Q: The target is the PTS system fructose subfamily IIA component from Sebaldella.

Target sequence: MVGIIITGHANFALGMMSAVKLVFGSPENLKIVNFGEEDSSEVLENNIKTAIHELKECDGLLCFTDIAGGTPFQVASRLSMEEAEMRVISGTNLPMLLGVLSERDDMDLHELAEYALEVGREEVKEFIFIPYDNSITYESEDGGI

Starting minibinder: VQFFIEFFERLLERLERWAVRKVAEARAAGDDDLAEEILELAERRRRSIERHTRRAVERLRAQ

Predicted structure:
Amino acid sequence: MVGIIITGHANFALGMMSAVKLVFGSPENLKIVNFGEEDSSEVLENNIKTAIHELKECDGLLCFTDIAGGTPFQVASRLSMEEAEMRVISGTNLPMLLGVLSERDDMDLHELAEYALEVGREEVKEFIFIPYDNSITYESEDGGI
Amino acid sequence: VQFFIEFFERLLERLERWAVRKVAEARAAGDDDLAEEILELAERRRRSIERHTRRAVERLRAQ
């Protein structure tokens, strides 16, 4: 099974975990690593290394971060090149995590990372109100568009 | 609760699209053994999504 790490600024990881717990309870092989105001990048690196070690029996690691170029992303990306078979994702949303947690037993690390990105992109939606009685007719749709 | 069910239904729709495409690719390449492996994998993934959906619904309704 692929192991999961969630890390980000302030309470990002805690907030995501809170929402994950609502749906999945206490999923195994999922670790969170906060990056608080008082944390140095060295403290963060050590905490991510600890999470990697705790997940050493997993078949690769998928690391979710809040924002590209932020310290959690940079540190995780460097560790992915040096110390662990790990893929690192930025711009994490809840659908990515829910999708991954429902499917990680049936995918390898690389398939799961691509799946997370696809779900995350597809689930970013805008509410669009379409008035029911507007003047647009459905004939254009019947015309083969 | 209903919106989580709808989310998991969208995951099932994605799985179906993936499976149809991958089976078609395997058969076009003449690899029927791979096509059968893909069908078996899709079935396992479907069961996993459905199991997680049921557990999530039960958990959400208990709150």

A: Every structure and binding outcome here is predicted, not measured.

Q: The first trial puts glutamine in place of the binder's Leu11, on its first helix, and histidine in place of Ser48, on its second. What happens?

A: Predicted affinity rises, and this becomes the current lead. Leu11 rested against the target's Val119, whereas glutamine hydrogen-bonds to Ser102 and Tyr115. His48 trades serine's bond to the target's Ser102 backbone for a hydrogen bond and packing with Asp106. Both seem suited to these polar partners, but neither can be credited alone.

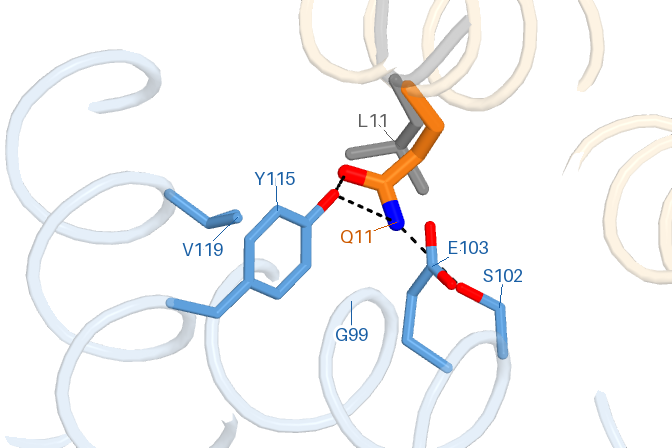
Glutamine in place of Leu11 near the target's Ser102, Tyr115 and Val119, with the old side chain gray, the new one orange and target residues blue. The close-ups each come from a single predicted structure, whose polar contacts are dashed; the text goes by what most predictions agree on, which may be fewer bonds.

Q: What about arginine in place of Leu41, on the second helix?

A: Computed binding goes up, and the swap is kept. Leucine only grazed the target's Asp106. Arginine hydrogen-bonds to that residue's backbone and forms a salt bridge with Glu111, so a long, positive side chain appears to suit this acidic patch.

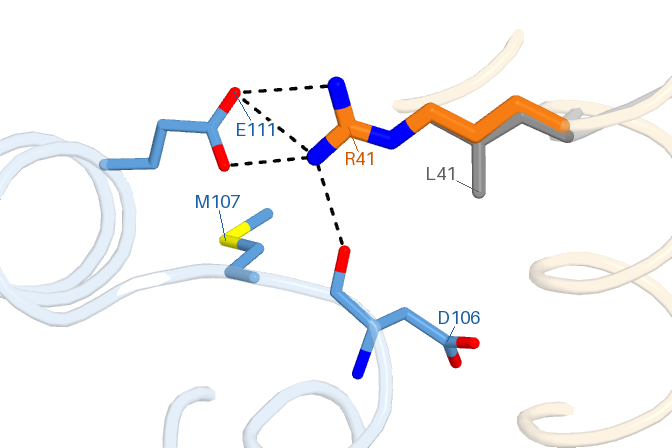
Arginine in place of Leu41, with the target's Asp106, Met107 and Glu111.

Q: And arginine in place of Phe7, asparagine in place of Arg17 and threonine in place of His52?

A: Predicted affinity falls sharply, and no reliable bound arrangement emerges. In the current lead, Phe7 nestles among the target's Pro95, Leu98, Gly99, Val119 and Glu123, Arg17 pairs with Glu118 and Glu122, and His52 lies against Phe24 and Ser102. Burying a charge in Phe7's largely nonpolar site is probably costly, though all three swaps may contribute.

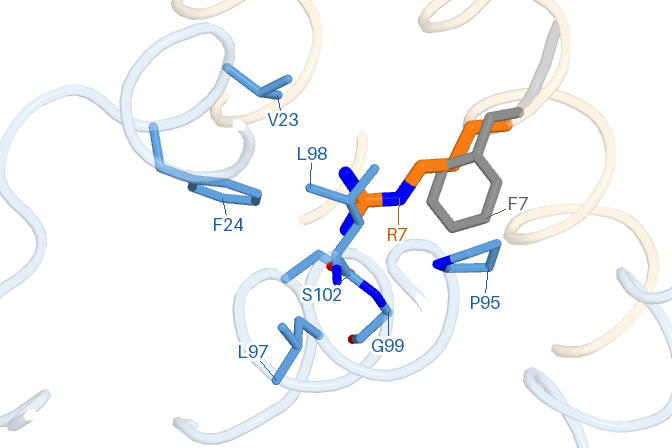
Arginine in place of Phe7, overlaid on the earlier design's pose near the target's Pro95, Leu98 and Gly99.

Q: How does the binder fare with asparagine in place of Arg14, valine in place of Ala56 and phenylalanine in place of Leu60?

A: It scores far below the current lead in the predictions, with no trustworthy placement on the target. Short, neutral asparagine cannot reproduce Arg14's salt bridges to the target's Glu122 and Glu123. The other swaps add bulk beside the target's Val23 and Leu22, so the cause remains open.

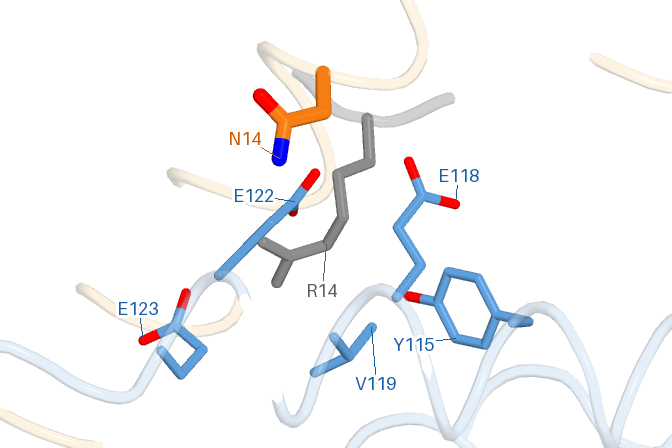
Asparagine in place of Arg14, with the target's Glu118, Val119, Glu122 and Glu123.

Q: What does glutamate in place of Arg55 do?

A: Computed binding holds about level, and the swap is not kept. Neither side chain at this second-helix position makes lasting contact with the target, which probably explains why reversing the charge matters so little.

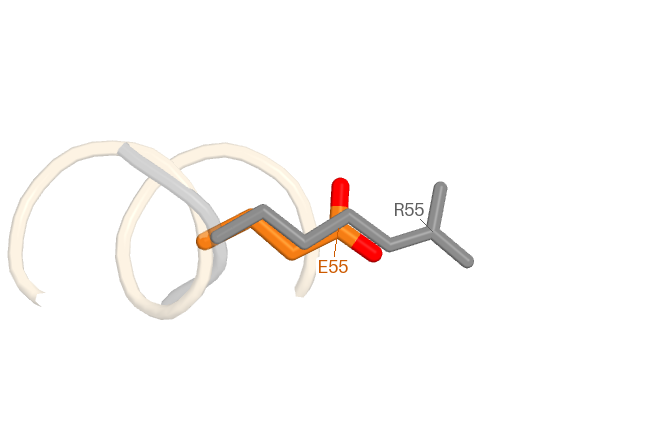
Glutamate in place of Arg55, with no target residue near enough to draw.

Q: And tyrosine in place of Arg41?

A: Predicted affinity falls steeply. Tyrosine retains the hydrogen bond to the target's Asp106 backbone and packs against that residue, while the binder's Arg44 gains a salt bridge to it. The pairing with Glu111 is gone, however, suggesting that the backbone bond is no substitute for the charge.

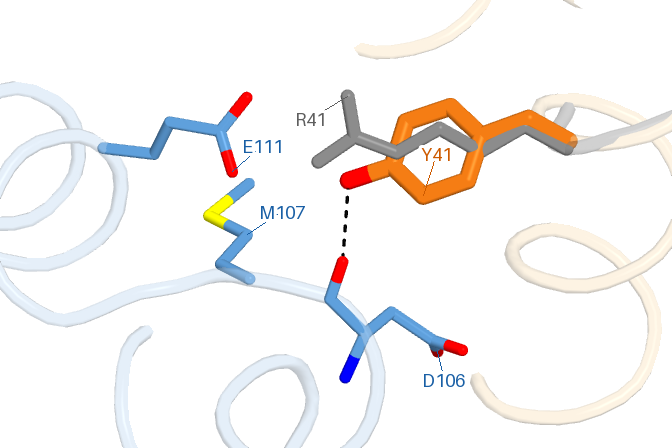
Tyrosine in place of Arg41, with the target's Asp106, Met107 and Glu111.

Q: What comes of tryptophan in place of Phe3 and leucine in place of Ala35?

A: Computed binding is essentially unchanged, so the current lead stays. Tryptophan reaches the target's Leu98, where Phe3 had no stable contact, but the binder's Phe4 loses Leu98 and its Phe8 loses Phe24. Gains and losses may cancel. Position 35 stays clear of the target either way.

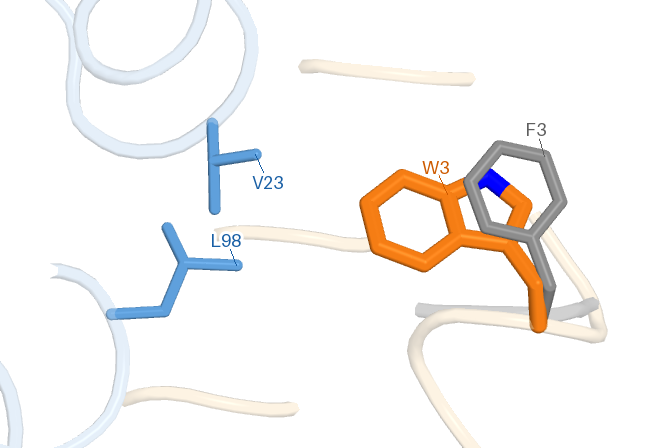
Tryptophan in place of Phe3, with the target's Val23 and Leu98.

Q: What about alanine in place of Arg41?

A: Computed binding goes down. Alanine reaches neither Asp106 nor Glu111 on the target, supporting the idea that arginine's bonds matter. The contacts do not explain why it costs less than tyrosine.

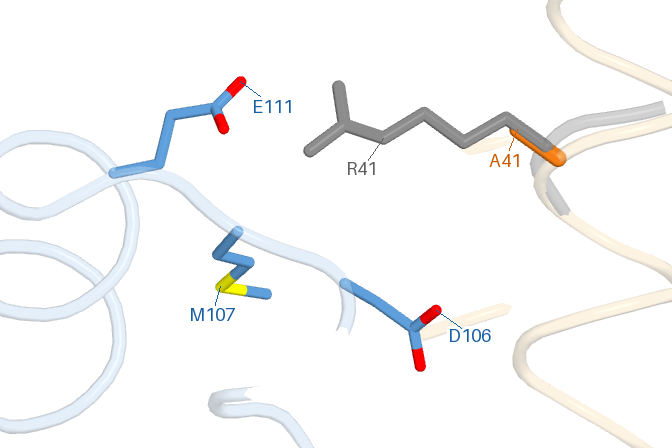
Alanine in place of Arg41, with the target's Asp106, Met107 and Glu111.

Q: Suppose the binder has tryptophan in place of Phe3, lysine in place of Thr53 and aspartate in place of Leu60?

A: It scores above the current lead in the predictions and takes over, with all three swaps. Trp3 now lies against the target's Val23, Leu94 and Leu98, a nonpolar surface suited to its broad ring. Position 53 makes no steady contact before or after, and Asp60 gives up the target's Leu22. The binder's Phe4 also loses Leu98, and its Arg17 loses Glu118. Tryptophan is a plausible contributor, but it brought no gain when paired with Leu35.

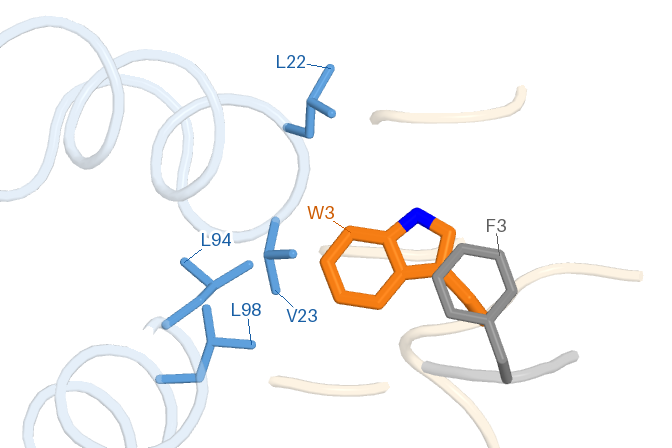
Tryptophan in place of Phe3, with the target's Leu22, Val23, Leu94 and Leu98.

Q: What follows from isoleucine in place of Phe7, and glutamine in place of both Arg10 and Arg41?

A: Predicted affinity falls a long way. Ile7 keeps only the target's Leu98 from the ring's broad footprint. The glutamines give up Arg10's salt bridge to Glu123 and Arg41's to Glu111, and the binder's Gln11 loses its bond to Tyr115. New contacts from Trp3 and Arg44 apparently cannot compensate.

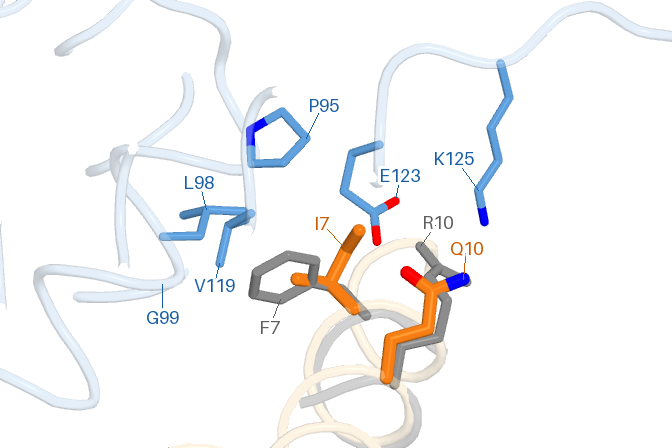
Isoleucine in place of Phe7 and glutamine in place of Arg10, with the target's Pro95, Leu98, Val119, Glu123 and Lys125.

Q: And isoleucine in place of Phe4, with leucine in place of both Ala35 and Asp60?

A: Computed binding goes up, making this the current lead. Ile4 touches the target's Val23 as phenylalanine did, Leu35 stays off the interface, and Leu60 restores nonpolar contact with Leu22. The binder's Arg17 regains Glu118, although Trp3 loses Leu98 and Phe8 loosens from Val23 and Phe24. The restored contacts may help, but no swap is isolated.

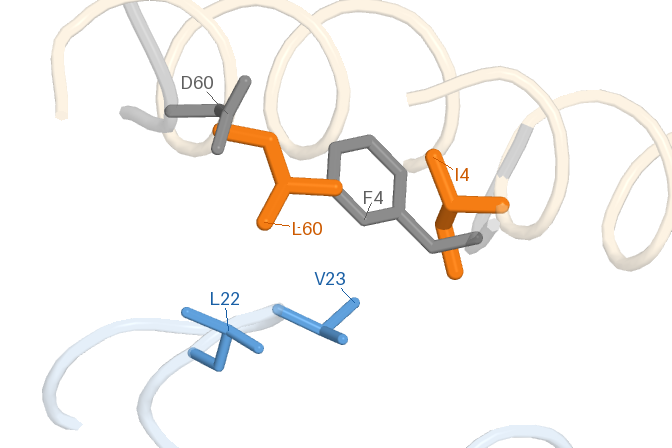
Isoleucine in place of Phe4 and leucine in place of Asp60, with the target's Leu22 and Val23.

Q: What about glutamine in place of Arg14, and methionine in place of both Arg41 and Leu60?

A: Predicted affinity falls heavily. Gln14 hydrogen-bonds to the target's Glu118 but forfeits the salt bridges to Glu122 and Glu123. Met41 makes no lasting contact, while Met60 still meets Leu22. The binder's Gln11 also loses its bond to Ser102, and Arg17 its bridge to Glu118. Removing positive charge from an acidic surface is the likeliest cause.

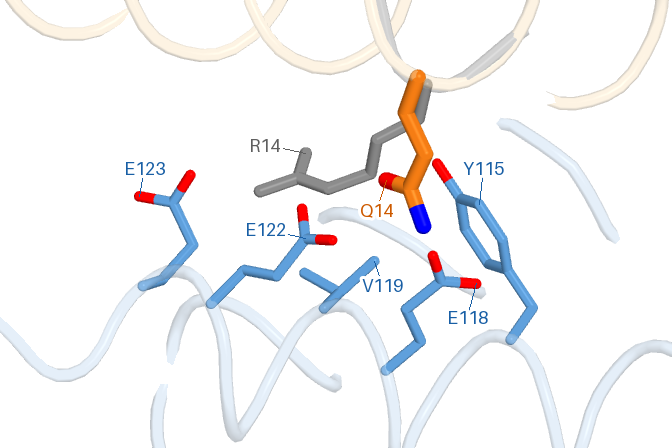
Glutamine in place of Arg14, with the target's Tyr115, Glu118, Glu122 and Glu123.

Q: How do asparagine in place of Ile4 and lysine in place of Arg59 compare?

A: The variant scores far below the current lead in predicted binding. Polar Asn4 only brushes the target's Val23. Arg59 lay along Val23, Phe24 and Gly25, whereas lysine merely skims Leu22 and Val23, and the binder's Leu60 loses Leu22. Lysine keeps the charge, so arginine's shape may matter here, though Asn4 could also explain the drop.

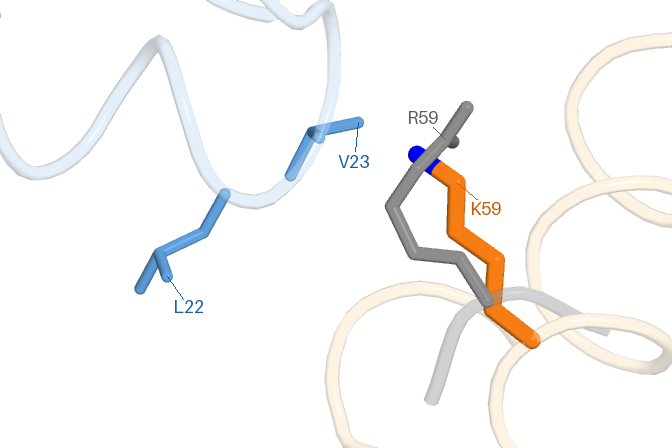
Lysine in place of Arg59 near the target's Leu22 and Val23, with the old binder overlaid on the new pose.

Q: What happens with histidine in place of Phe8, proline in place of Arg14 and lysine in place of Arg17?

A: Computed binding goes down drastically, leaving no dependable model of the complex. Proline removes Arg14's salt bridges and probably disrupts the first helix, since it lacks a backbone hydrogen to donate. That obscures any effect of changing Phe8, which lightly touched the target's Val23, Phe24 and Ser102, or Arg17, which paired with Glu118 and Glu122.

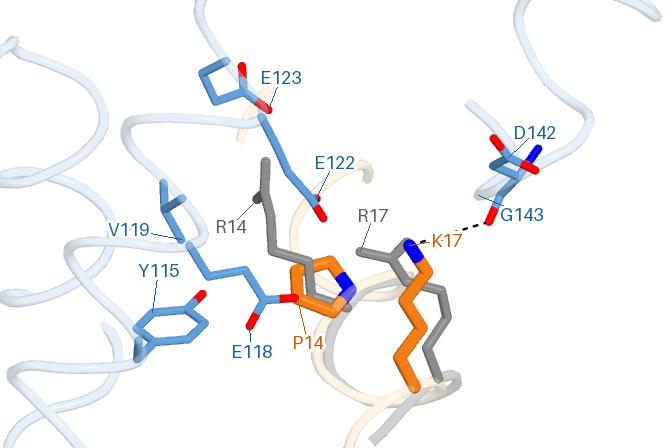
Proline in place of Arg14 and lysine in place of Arg17, with the target's Glu118, Glu122 and Glu123.

Q: And glutamate in place of Val20, leucine in place of Arg41 and serine in place of His48?

A: Predicted affinity falls. Position 20 is away from the interface with either residue. The other swaps restore starting residues that only graze the target, surrendering both positions' hydrogen bonds to Asp106 and the salt bridge to Glu111. Those losses probably account for the decline.

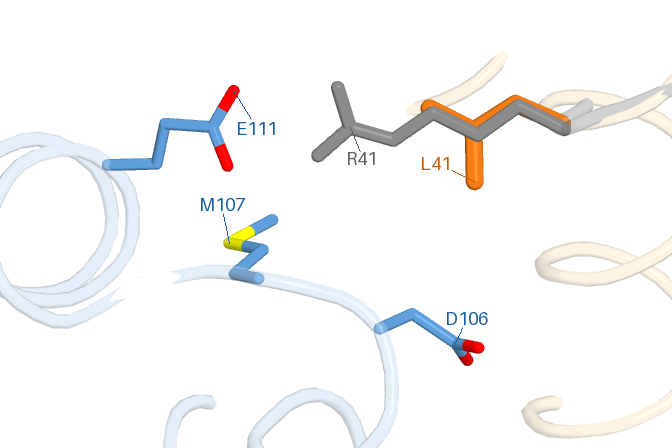
Leucine in place of Arg41, with the target's Asp106, Met107 and Glu111.

Q: What about valine in place of Gln11, aspartate in place of Arg51 and lysine in place of Leu60?

A: Computed binding goes down a great deal. Valine cannot supply glutamine's hydrogen bonds to the target's Ser102 and Tyr115. Asp51 loses a faint contact with Asp105, Lys60 leaves Leu22, and the binder's Phe7 slips off Val119. An earlier lead tolerated a charge at position 60, which points tentatively toward the other swaps.

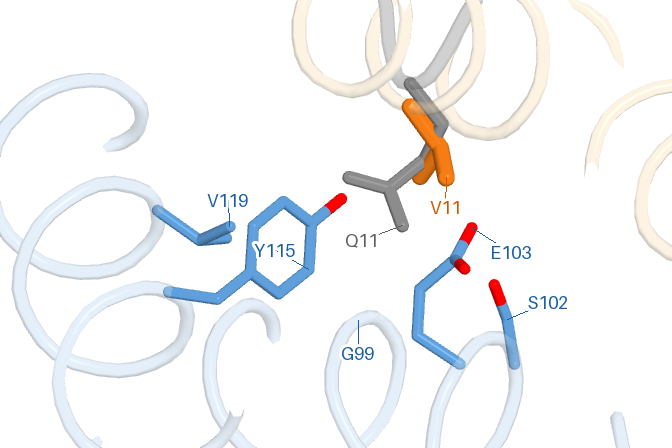
Valine in place of Gln11, with the target's Ser102, Glu103 and Tyr115.

Q: What does alanine in place of Phe7 do?

A: Predicted affinity falls. Alanine keeps none of the ring's contacts, from the target's Pro95 across to Glu123. The binder's Gln11 also loses packing against Tyr115, and Arg17 its bridge to Glu118, while Phe8 and Ala56 settle against Val23. This single swap suggests that filling the site helps hold the first helix in position.

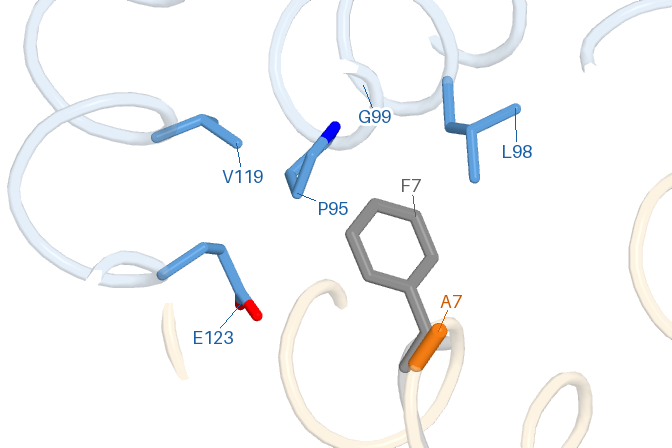
Alanine in place of Phe7, with the target's Pro95, Leu98, Gly99, Val119 and Glu123.

Q: Which design is best overall?

A: The one from the eleventh trial, which scores far above the start in predicted binding and has a confidently modelled interface. It carries forward Trp3, Ile4, Gln11, Leu35, Arg41, His48 and Lys53.

Final sequence: VQWIIEFFERQLERLERWAVRKVAEARAAGDDDLLEEILERAERRRRHIERHKRRAVERLRAQ

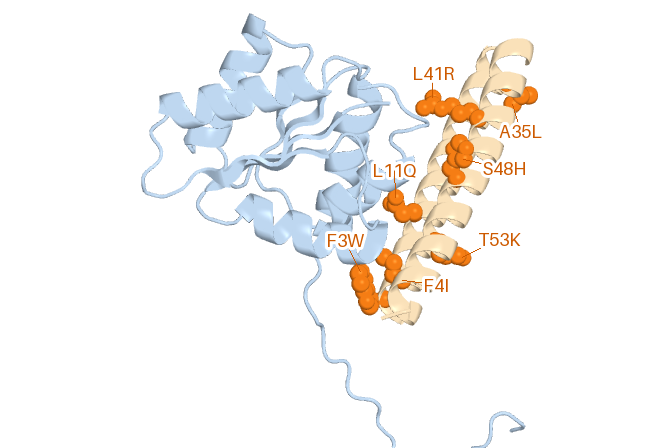
The final complex, with the target pale blue, the binder pale orange and side chains that differ from the start as orange spheres.

Q: What does this target want from a binder?

A: The predictions favor nonpolar packing flanked by positive charge. Single swaps give the clearest support to the binder's Phe7, in the site around the target's Pro95, Leu98 and Val119, and to Arg41, which reaches Asp106 and Glu111.

Combined swaps offer weaker evidence for the rest. They favor arginines at binder positions 10, 14 and 17, facing the target's Glu118, Glu122 and Glu123, with hydrogen bonding from Gln11 to Ser102 and Tyr115 and from His48 to Asp106. The binder's Trp3, Ile4, His52, Arg59 and Leu60 cover the target's stretch from Leu22 to Gly25, where close packing seems preferred.

The predictions argue against shrinking Phe7, neutralizing the interface arginines, making position 4 polar or putting proline in the first helix. Binder positions 35, 53 and 55 make no steady target contact and appear freer to vary.